The starting design was an antibody Fv set against a bacterial multi-ubiquitin domain-containing protein, with VH over a short helix and its neighbouring strands and VL over an adjoining loop. All structures and outcomes here were computed, and none was tested experimentally.

Target sequence: MSAGRKIMIYVRGRKHEAQEEQISYDEVVNLGYPNGKHGPLYEYDVTWTDGPRGEEEGILKEGEETKIIEGMRFNVKFTDKS

Starting design: VH: DVQLQESGPGLVKPSQSLSLTCSVTGYSSSSGNFWNWIRQFPGNKLEWMGYILPSGIILYNPSLKNRVSITRDTSKNQFFLKLNSVTAEDTARYYCTRTQNGLSYWGQGTLVTVSA VL: DIVMTQSQKFMSTSVGDRVSITCKASQNVEFLLAWYQQKPGQSPKLLIYSEDDRYTGVPDRFTGSGSGTDFTLTINNMKSEDLADYFCQQSDDWPFTFGAGTKLELK

The predicted pose of the binder on its target:
């Protein structure tokens, strides 16, 4: 039996099922760019829309987690600084 | 080192379900790693079946979503595949994999034959 | 689904040769392209991820290159242990998809 509530979210426009009510920066990046580049020359900027009331939009920073709700949308922007 | 080992019945009858376990041993370091099921058909074709993250986020290959479920037991370092209503076309070697910069950790794979 | 095409199913080669294995994506997959090596009786092993990044322990005679839709795995100074099946795989869009593979054989 799956634990917790089933939440549908979007990362880079792709739908994902979440069984937890939180998601980390690292998880969003890996959902947005699976098998992507990592290292000091590469940067991922994560933002959301359609978030909880009072936090409908925001920025998710490295090392952070955020609460998720049904329909929340994450945008992930990759930058190659090399 | 991280090691993955698939286990489960090697022979399944048509219309039944196949159920596989992936057991993970060794060092497991970062959050955000994907736990995948991938199968390889006779003739070498590879098909990604779906994944689960440590947080419980799941995605299935749309071609299989009505038949496939992936679950985990974090207390035992295991994750599971169930594929319902199998036919001979589901005969394949099933791999569990874990992503870290690509599909970098693979089990040895387990052959599942669907036959009457 | 993104279709990954490896147009050559077999390639004949000799030890010491420079070998280029190609893979074409049905749409732009940016840099999200990986290459795997598989020897008989073994699971696939990751060689290259993110188009051109070598996985840990992969010899530098293996190089990856590409242009968003057209990708190449190059083996410089081919060795007998490099005889295997090679698969490309995209991770730009779900589901992940693989090429059908290219088998390197001795001439």
């Amino acid at each position: 039996m799956s634990a917790g509530r089933k939440i549908m979210i979007y990362v880079r426009g792709r739908k994902h099922e979440a069984q937890e009510e939180q998601i980390s920066y690292d998880e969003v990046v890996n959902l947005g760019y699976p098998n992507g580049k990592h290292g000091p020359l590469y940067e991922y900027d994560v933002t959301w829309t359609d978030g909880p009331r009072g936090e409908e939009e925001g920025i998710l920073k490295e090392g952070e987690e955020t609460k998720i709700i049904e329909g929340m949308r994450f945008n992930v922007k990759f930058t190659d600084k090399s | 080192d991280v090691q993955l080992q698939e286990s489960g019945p090697g022979l399944v009858k048509p219309s039944q379900s196949l159920s596989l376990t992936c057991s993970v041993t060794g060092y497991s370091s970062s959050s955000g790693n994907f736990w995948n099921w991938i199968r390889q058909f006779p003739g070498n074709k590879l098909e990604w079946m779906g994944y689960i993250l440590p947080s419980g986020i799941i995605l299935y290959n749309p071609s299989l979503k009505n038949r496939v479920s992936i679950t985990r037991d974090t207390s035992k370092n295991q994750f599971f595949l169930k594929l319902n209503s199998v036919t001979a076309e589901d005969t394949a070697r099933y791999y569990c994999t874990r992503t870290q910069n690509g599909l970098s950790y693979w089990g040895q794979g387990t052959l599942v034959t669907v036959s009457a | 689904d993104i279709v990954m095409t490896q147009s050559q199913k077999f390639m004949s080669t000799s030890v010491g040769d420079r070998v280029s294995i190609t893979c074409k994506a049905s749409q732009n997959v940016e840099f999200l392209l990986a290459w795997y090596q598989q020897k008989p009786g073994q699971s696939p092993k990751l060689l290259i991820y993110s188009e051109d990044d070598r996985y840990t322990g992969v010899p530098d005679r293996f190089t990856g290159s590409g242009s968003g839709t057209d990708f190449t795995l190059t083996i410089n100074n081919m060795k007998s242990e490099d005889l295997a099946d090679y698969f490309c795989q995209q991770s730009d869009d779900w589901p992940f998809t693989f090429g059908a593979g290219t088998k390197l054989e001795l001439k």

Numbering runs sequentially along each chain, not by an antibody scheme. Binder residues are marked VH or VL, and unmarked residues belong to the target.

VH Phe34, Tyr51, Leu53 and Ile57 gathered around Leu31 of the target helix. VL covered the loop from Tyr33 to Lys37, with salt bridges to Lys37, Arg12 and Arg14. Each candidate was built on, and compared with, the best design so far, called the reference.

The first candidate combined VH G102E with VL E30Y, a pairing predicted to impair binding. VH Gly102 had made a backbone hydrogen bond to Asn35, while VL Glu30 had only grazed Arg12 and Tyr33. The edited antibody could not be placed with confidence. Either larger side chain may have crowded the interface, and both edits were dropped.

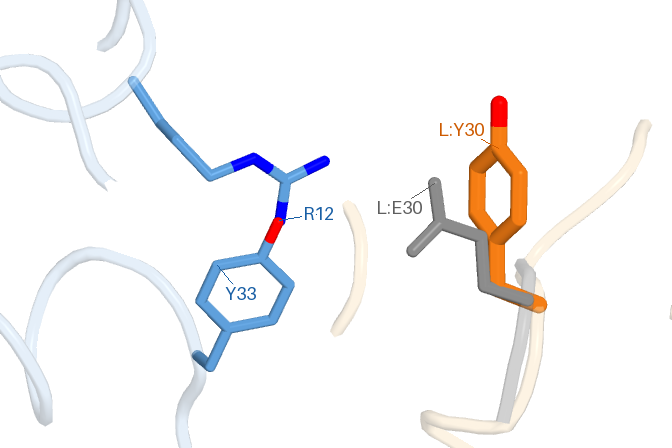
VL E30Y near target Arg12 and Tyr33, with the old side chain gray, the new one orange and target residues blue. In every panel, a dashed line is a polar contact in that particular model; the description keeps to bonds found in a majority of the models.

Per the model, binding after VL L32Y moved downward. The leucine had rested against target Tyr33, and with tyrosine no reliable binding arrangement emerged. A rigid ring with a polar tip may have been too much for this space beside the loop. Leucine stayed.

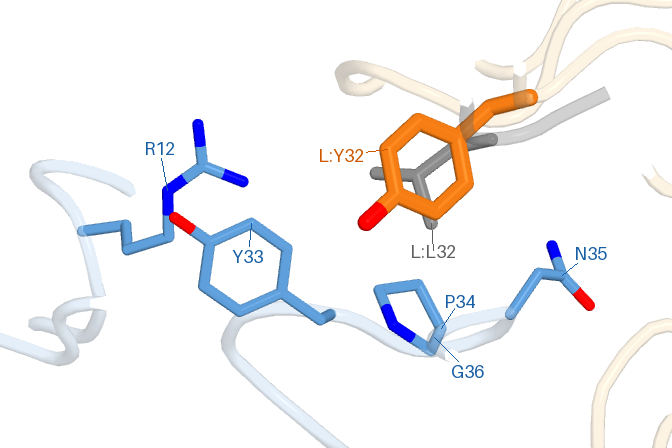
VL L32Y beside target Tyr33, Pro34, Asn35 and Gly36.

At the same position, VL L32M left predicted binding about unchanged. Methionine kept the Tyr33 contact and extended along Pro34, Asn35 and Gly36, while VH Ile58 lost touch with Gln19. A flexible chain apparently fitted where the ring had not, but offered no advantage and was not kept.

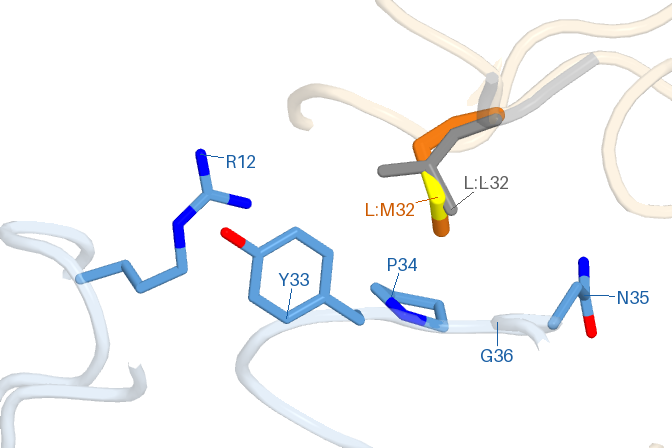
VL L32M beside target Tyr33, Pro34, Asn35 and Gly36.

VH N101Q with VL D92N was predicted to improve binding. VH Asn101 had scarcely reached His38, whereas the longer glutamine lay against Asn30, Gly36 and His38. VL Asn92 gave up the aspartate's salt bridge to Arg12 but retained the backbone hydrogen bond to Arg14. The added packing may have outweighed the lost charge pair, though neither edit was tested alone. This became the reference.

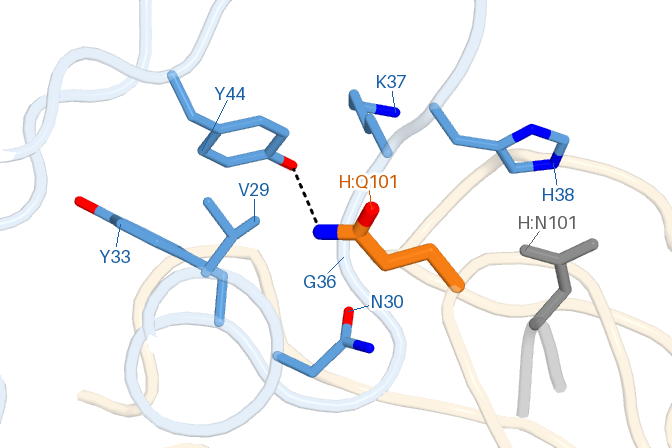
VH N101Q near target Asn30, Gly36 and His38.

For VH S55L, modelled binding moved neither up nor down. Serine had hydrogen-bonded to Glu27 through both side chain and backbone. Leucine kept the backbone bond and packed against Gln22, Ile23 and Glu27. Trading a polar contact for nonpolar ones seemed to break even, and serine remained.

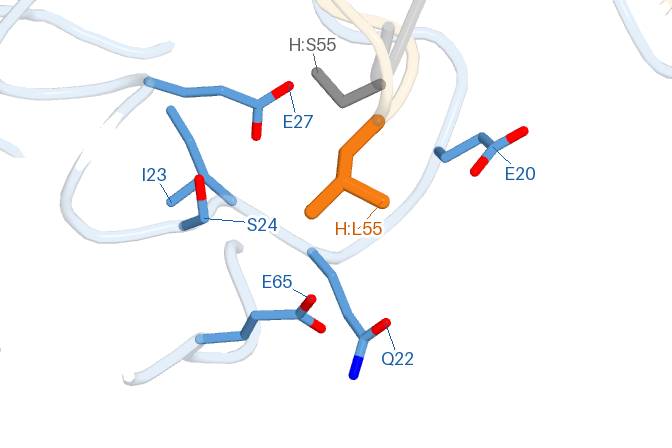
VH S55L near target Gln22, Ile23 and Glu27.

VH L59Q was predicted to strengthen binding. Leucine had leaned on His16, and glutamine only brushed Lys15 and His16. Elsewhere, VH Pro54 met Glu27 and VH Gln101 bonded to the Tyr33 backbone, while VH Ile58 lost its backbone pairing with Glu17. A polar residue may suit this strand edge, but the local contacts did not explain the gain. The edit was carried forward.

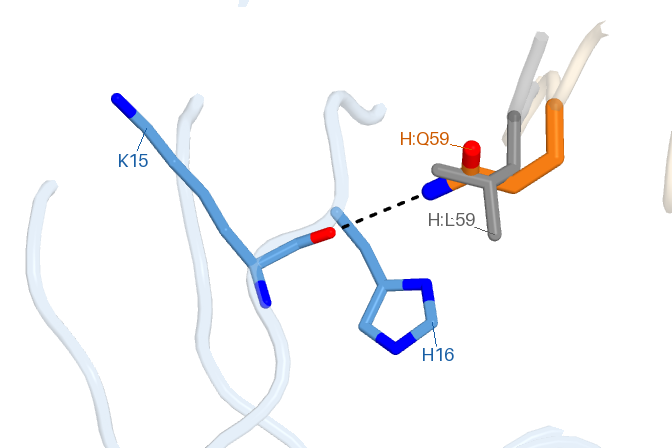
VH L59Q beside target Lys15 and His16.

VH G32A made no real difference to predicted binding. Alanine preserved glycine's backbone hydrogen bond to Asn30 and added packing against Asp26 and Glu27. There seemed to be room for a methyl group beside the helix, but little reward for it. The reference stood.

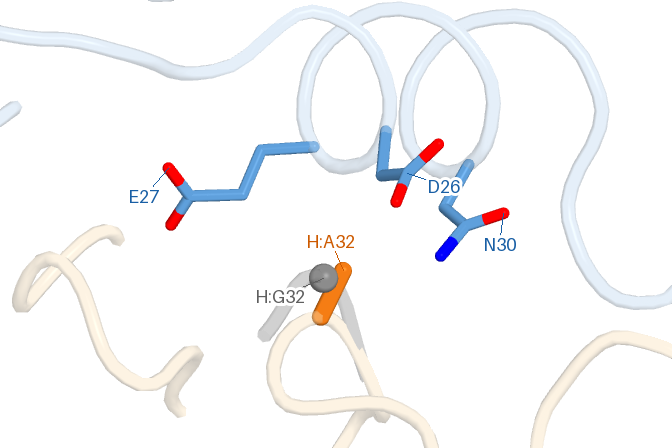
VH G32A beside target Asp26, Glu27 and Asn30.

After VL W94Y, computed binding moved upward. Tyrosine lay against Arg14 and His16 as tryptophan had, and added a hydrogen bond to His16. VH Ile58 also regained its pairing with Glu17, although VH contacts with Glu27 thinned. A smaller ring bearing a hydroxyl plausibly matched these polar side chains better, and the candidate became the reference.

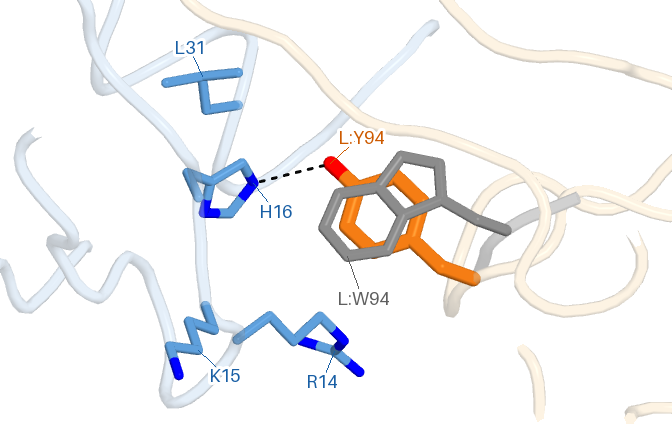
VL W94Y against target Arg14 and His16.

VL S91L left expected binding much the same. Leucine still touched Pro34 but could not replace serine's hydrogen bond to that residue's backbone. VL Ser50 lost its bond to Gly36, while VH Gly102 and VL Tyr49 picked up Asn35, perhaps in compensation. Serine was retained.

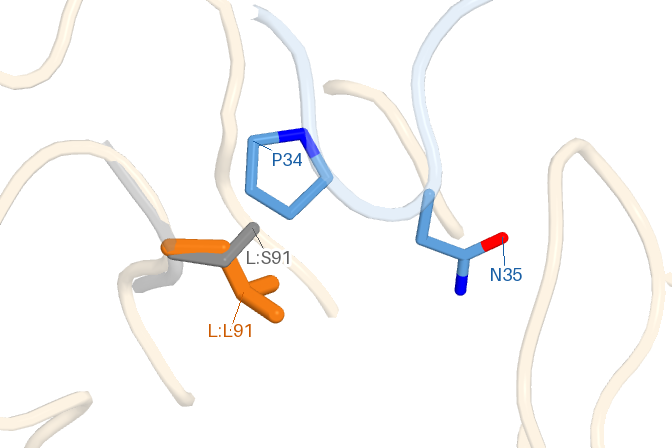
VL S91L beside target Pro34 and Asn35.

VH L53G with VL S91T had little effect on modelled binding. Threonine, which also has a hydroxyl, reproduced serine's hydrogen bond and packing at Pro34. Glycine gave up leucine's contact with Leu31 and most of that with Glu27, but VH Pro54 and Ser55 gained contacts with Glu27, possibly covering the loss. Neither edit was adopted.

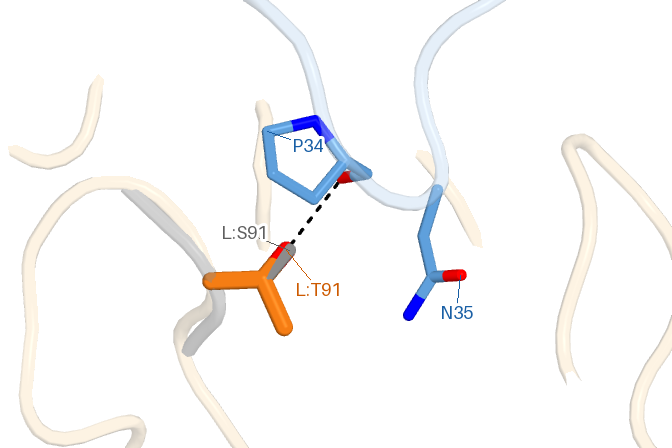
VL S91T beside target Pro34 and Asn35.

With VH F34M and VH Y51N, modelled binding moved downward. Methionine reached Asn30, Leu31 and Pro34 just as phenylalanine had, but the short, polar asparagine abandoned tyrosine's packing on Leu31. VL Tyr94 also lost its hydrogen bond to His16. Removing aromatic cover from this nonpolar patch was a likely cause, though the blame could not be divided. Both rings stayed.

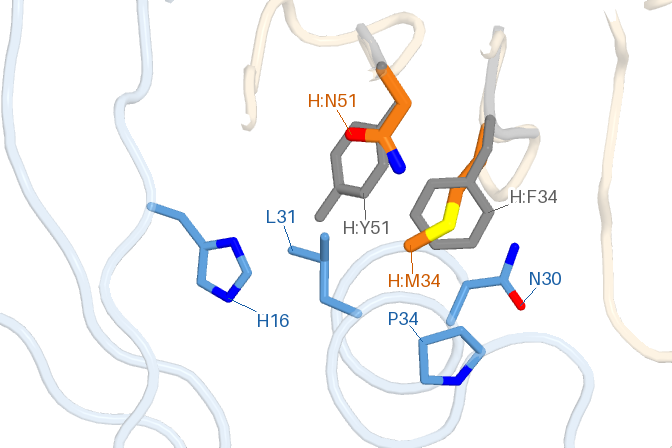
VH F34M and Y51N around target His16, Asn30, Leu31 and Pro34.

VH Q101G with VL N92G left predicted binding essentially unchanged. VH Gly101 lost glutamine's hydrogen bond to the Tyr33 backbone and only skimmed Asn35, Gly36 and His38. VL Gly92 still bonded to Arg14, since that contact needed only backbone. This cast doubt on glutamine packing as the source of the earlier gain, and the contacts left open why its loss cost so little. The reference was kept.

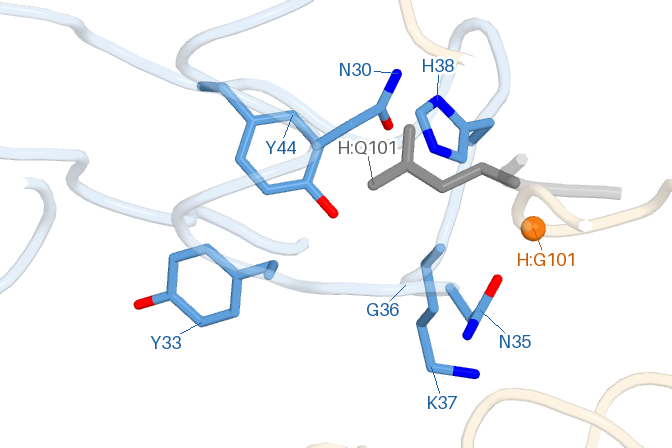
VH Q101G near target Tyr33, Asn35, Gly36 and His38.

VH G56N with VL S50L was predicted to impair binding severely. VL Ser50 had hydrogen-bonded to the backbone of Asn35, Gly36 and Lys37, while VH Gly56 had made only glancing contact with Glu17 and Gln19. No dependable model of the complex resulted. Leucine is bulkier than serine and lacks its hydroxyl, making it the likelier culprit, but the lost glycine may also have mattered. Both edits were discarded.

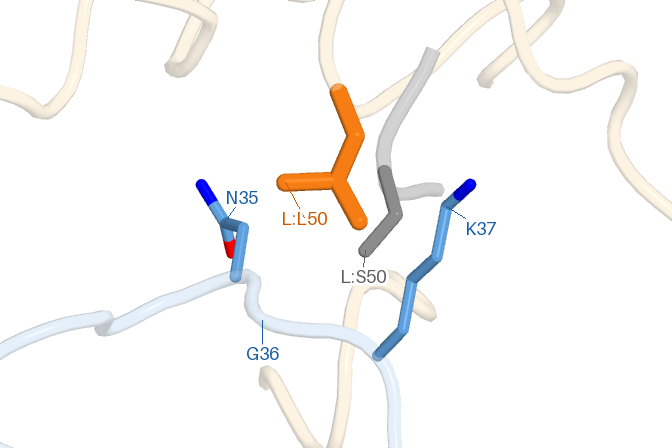
VL S50L beside target Asn35, Gly36 and Lys37.

Per the model, VH N33A with VH Q100Y moved binding upward. Both original residues had been at the fringe of Asn30. Alanine made no lasting contact, but tyrosine packed against Asp26 and Asn30 and hydrogen-bonded to Asp26. VH Gly32 switched its backbone bond from Asn30 to Asp26, and VH Ser31 settled against Glu27. Fuller coverage of the helix may explain the gain, which belonged to the pair. This became the reference.

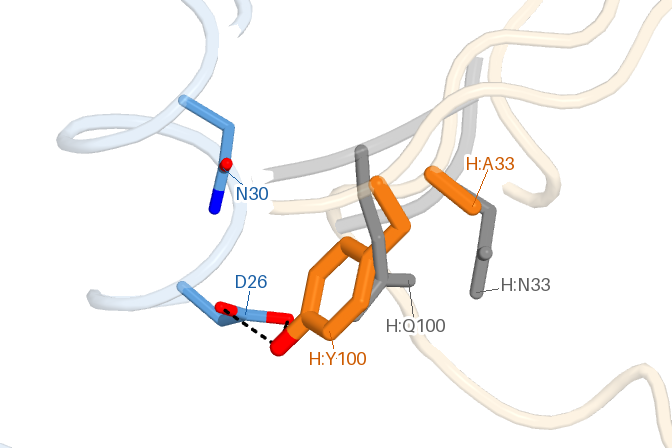
VH Q100Y and N33A near target Asp26 and Asn30.

VH G32A, tried again on this background, left computed binding about level. Alanine once more packed against Asp26 and Glu27, but its backbone bond reverted from Asp26 to Asn30, and VH Ser31 lost contact with Ser24 and Glu27. The gains and losses appeared to cancel, and glycine stayed.

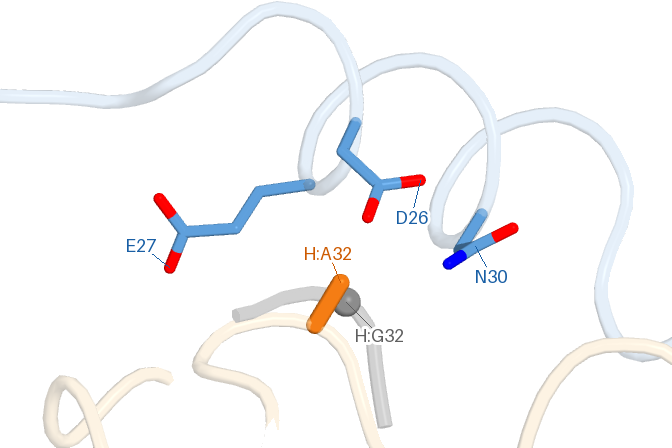
VH G32A beside target Asp26, Glu27 and Asn30.

The best design overall carried VH N33A, L59Q, Q100Y and N101Q with VL D92N and W94Y. It was predicted to bind far better than the starting design, with a confidently modelled interface.

Final design: VH: DVQLQESGPGLVKPSQSLSLTCSVTGYSSSSGAFWNWIRQFPGNKLEWMGYILPSGIIQYNPSLKNRVSITRDTSKNQFFLKLNSVTAEDTARYYCTRTYQGLSYWGQGTLVTVSA VL: DIVMTQSQKFMSTSVGDRVSITCKASQNVEFLLAWYQQKPGQSPKLLIYSEDDRYTGVPDRFTGSGSGTDFTLTINNMKSEDLADYFCQQSNDYPFTFGAGTKLELK

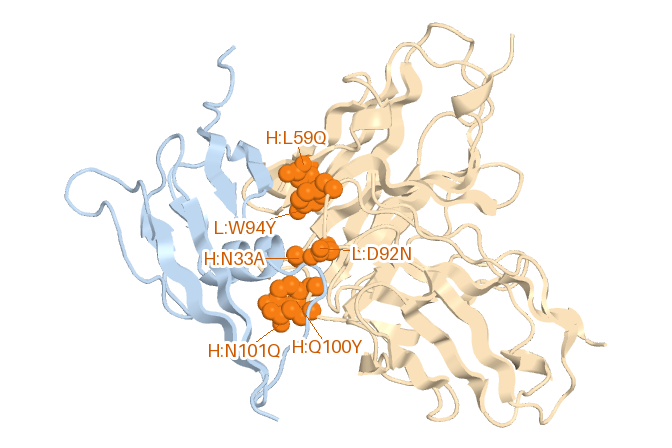
The final complex, with the target pale blue, the binder pale orange and side chains that differ from the start as orange spheres.

Taken together, the predictions favored aromatic cover over target Leu31 and Pro34, supplied by VH Phe34 and Tyr51, with VH Ile57 alongside. Where the surface was polar, they favored tyrosines that could both pack and hydrogen-bond: VL Tyr94 at His16 and, together with VH Ala33, VH Tyr100 at Asp26. Glutamine was preferred to leucine at VH position 59.

Along the target loop, the favored design kept a small hydroxyl side chain at VL position 50 and an aliphatic one at VL position 32. VL Asp52 and Asp53 paired with Lys37, VL Asp93 with Arg14 and VH Arg72 with Glu20, although these were never varied. VH positions 32, 53, 55 and 101 and VL positions 91 and 92 tolerated the changes tried, and extra contacts alone often brought nothing. The predictions argued against tyrosine at VL position 32 and, on the evidence of paired edits, against stripping the rings from around Leu31 or adding bulk at VL position 50 or VH position 102, where small residues met the target loop.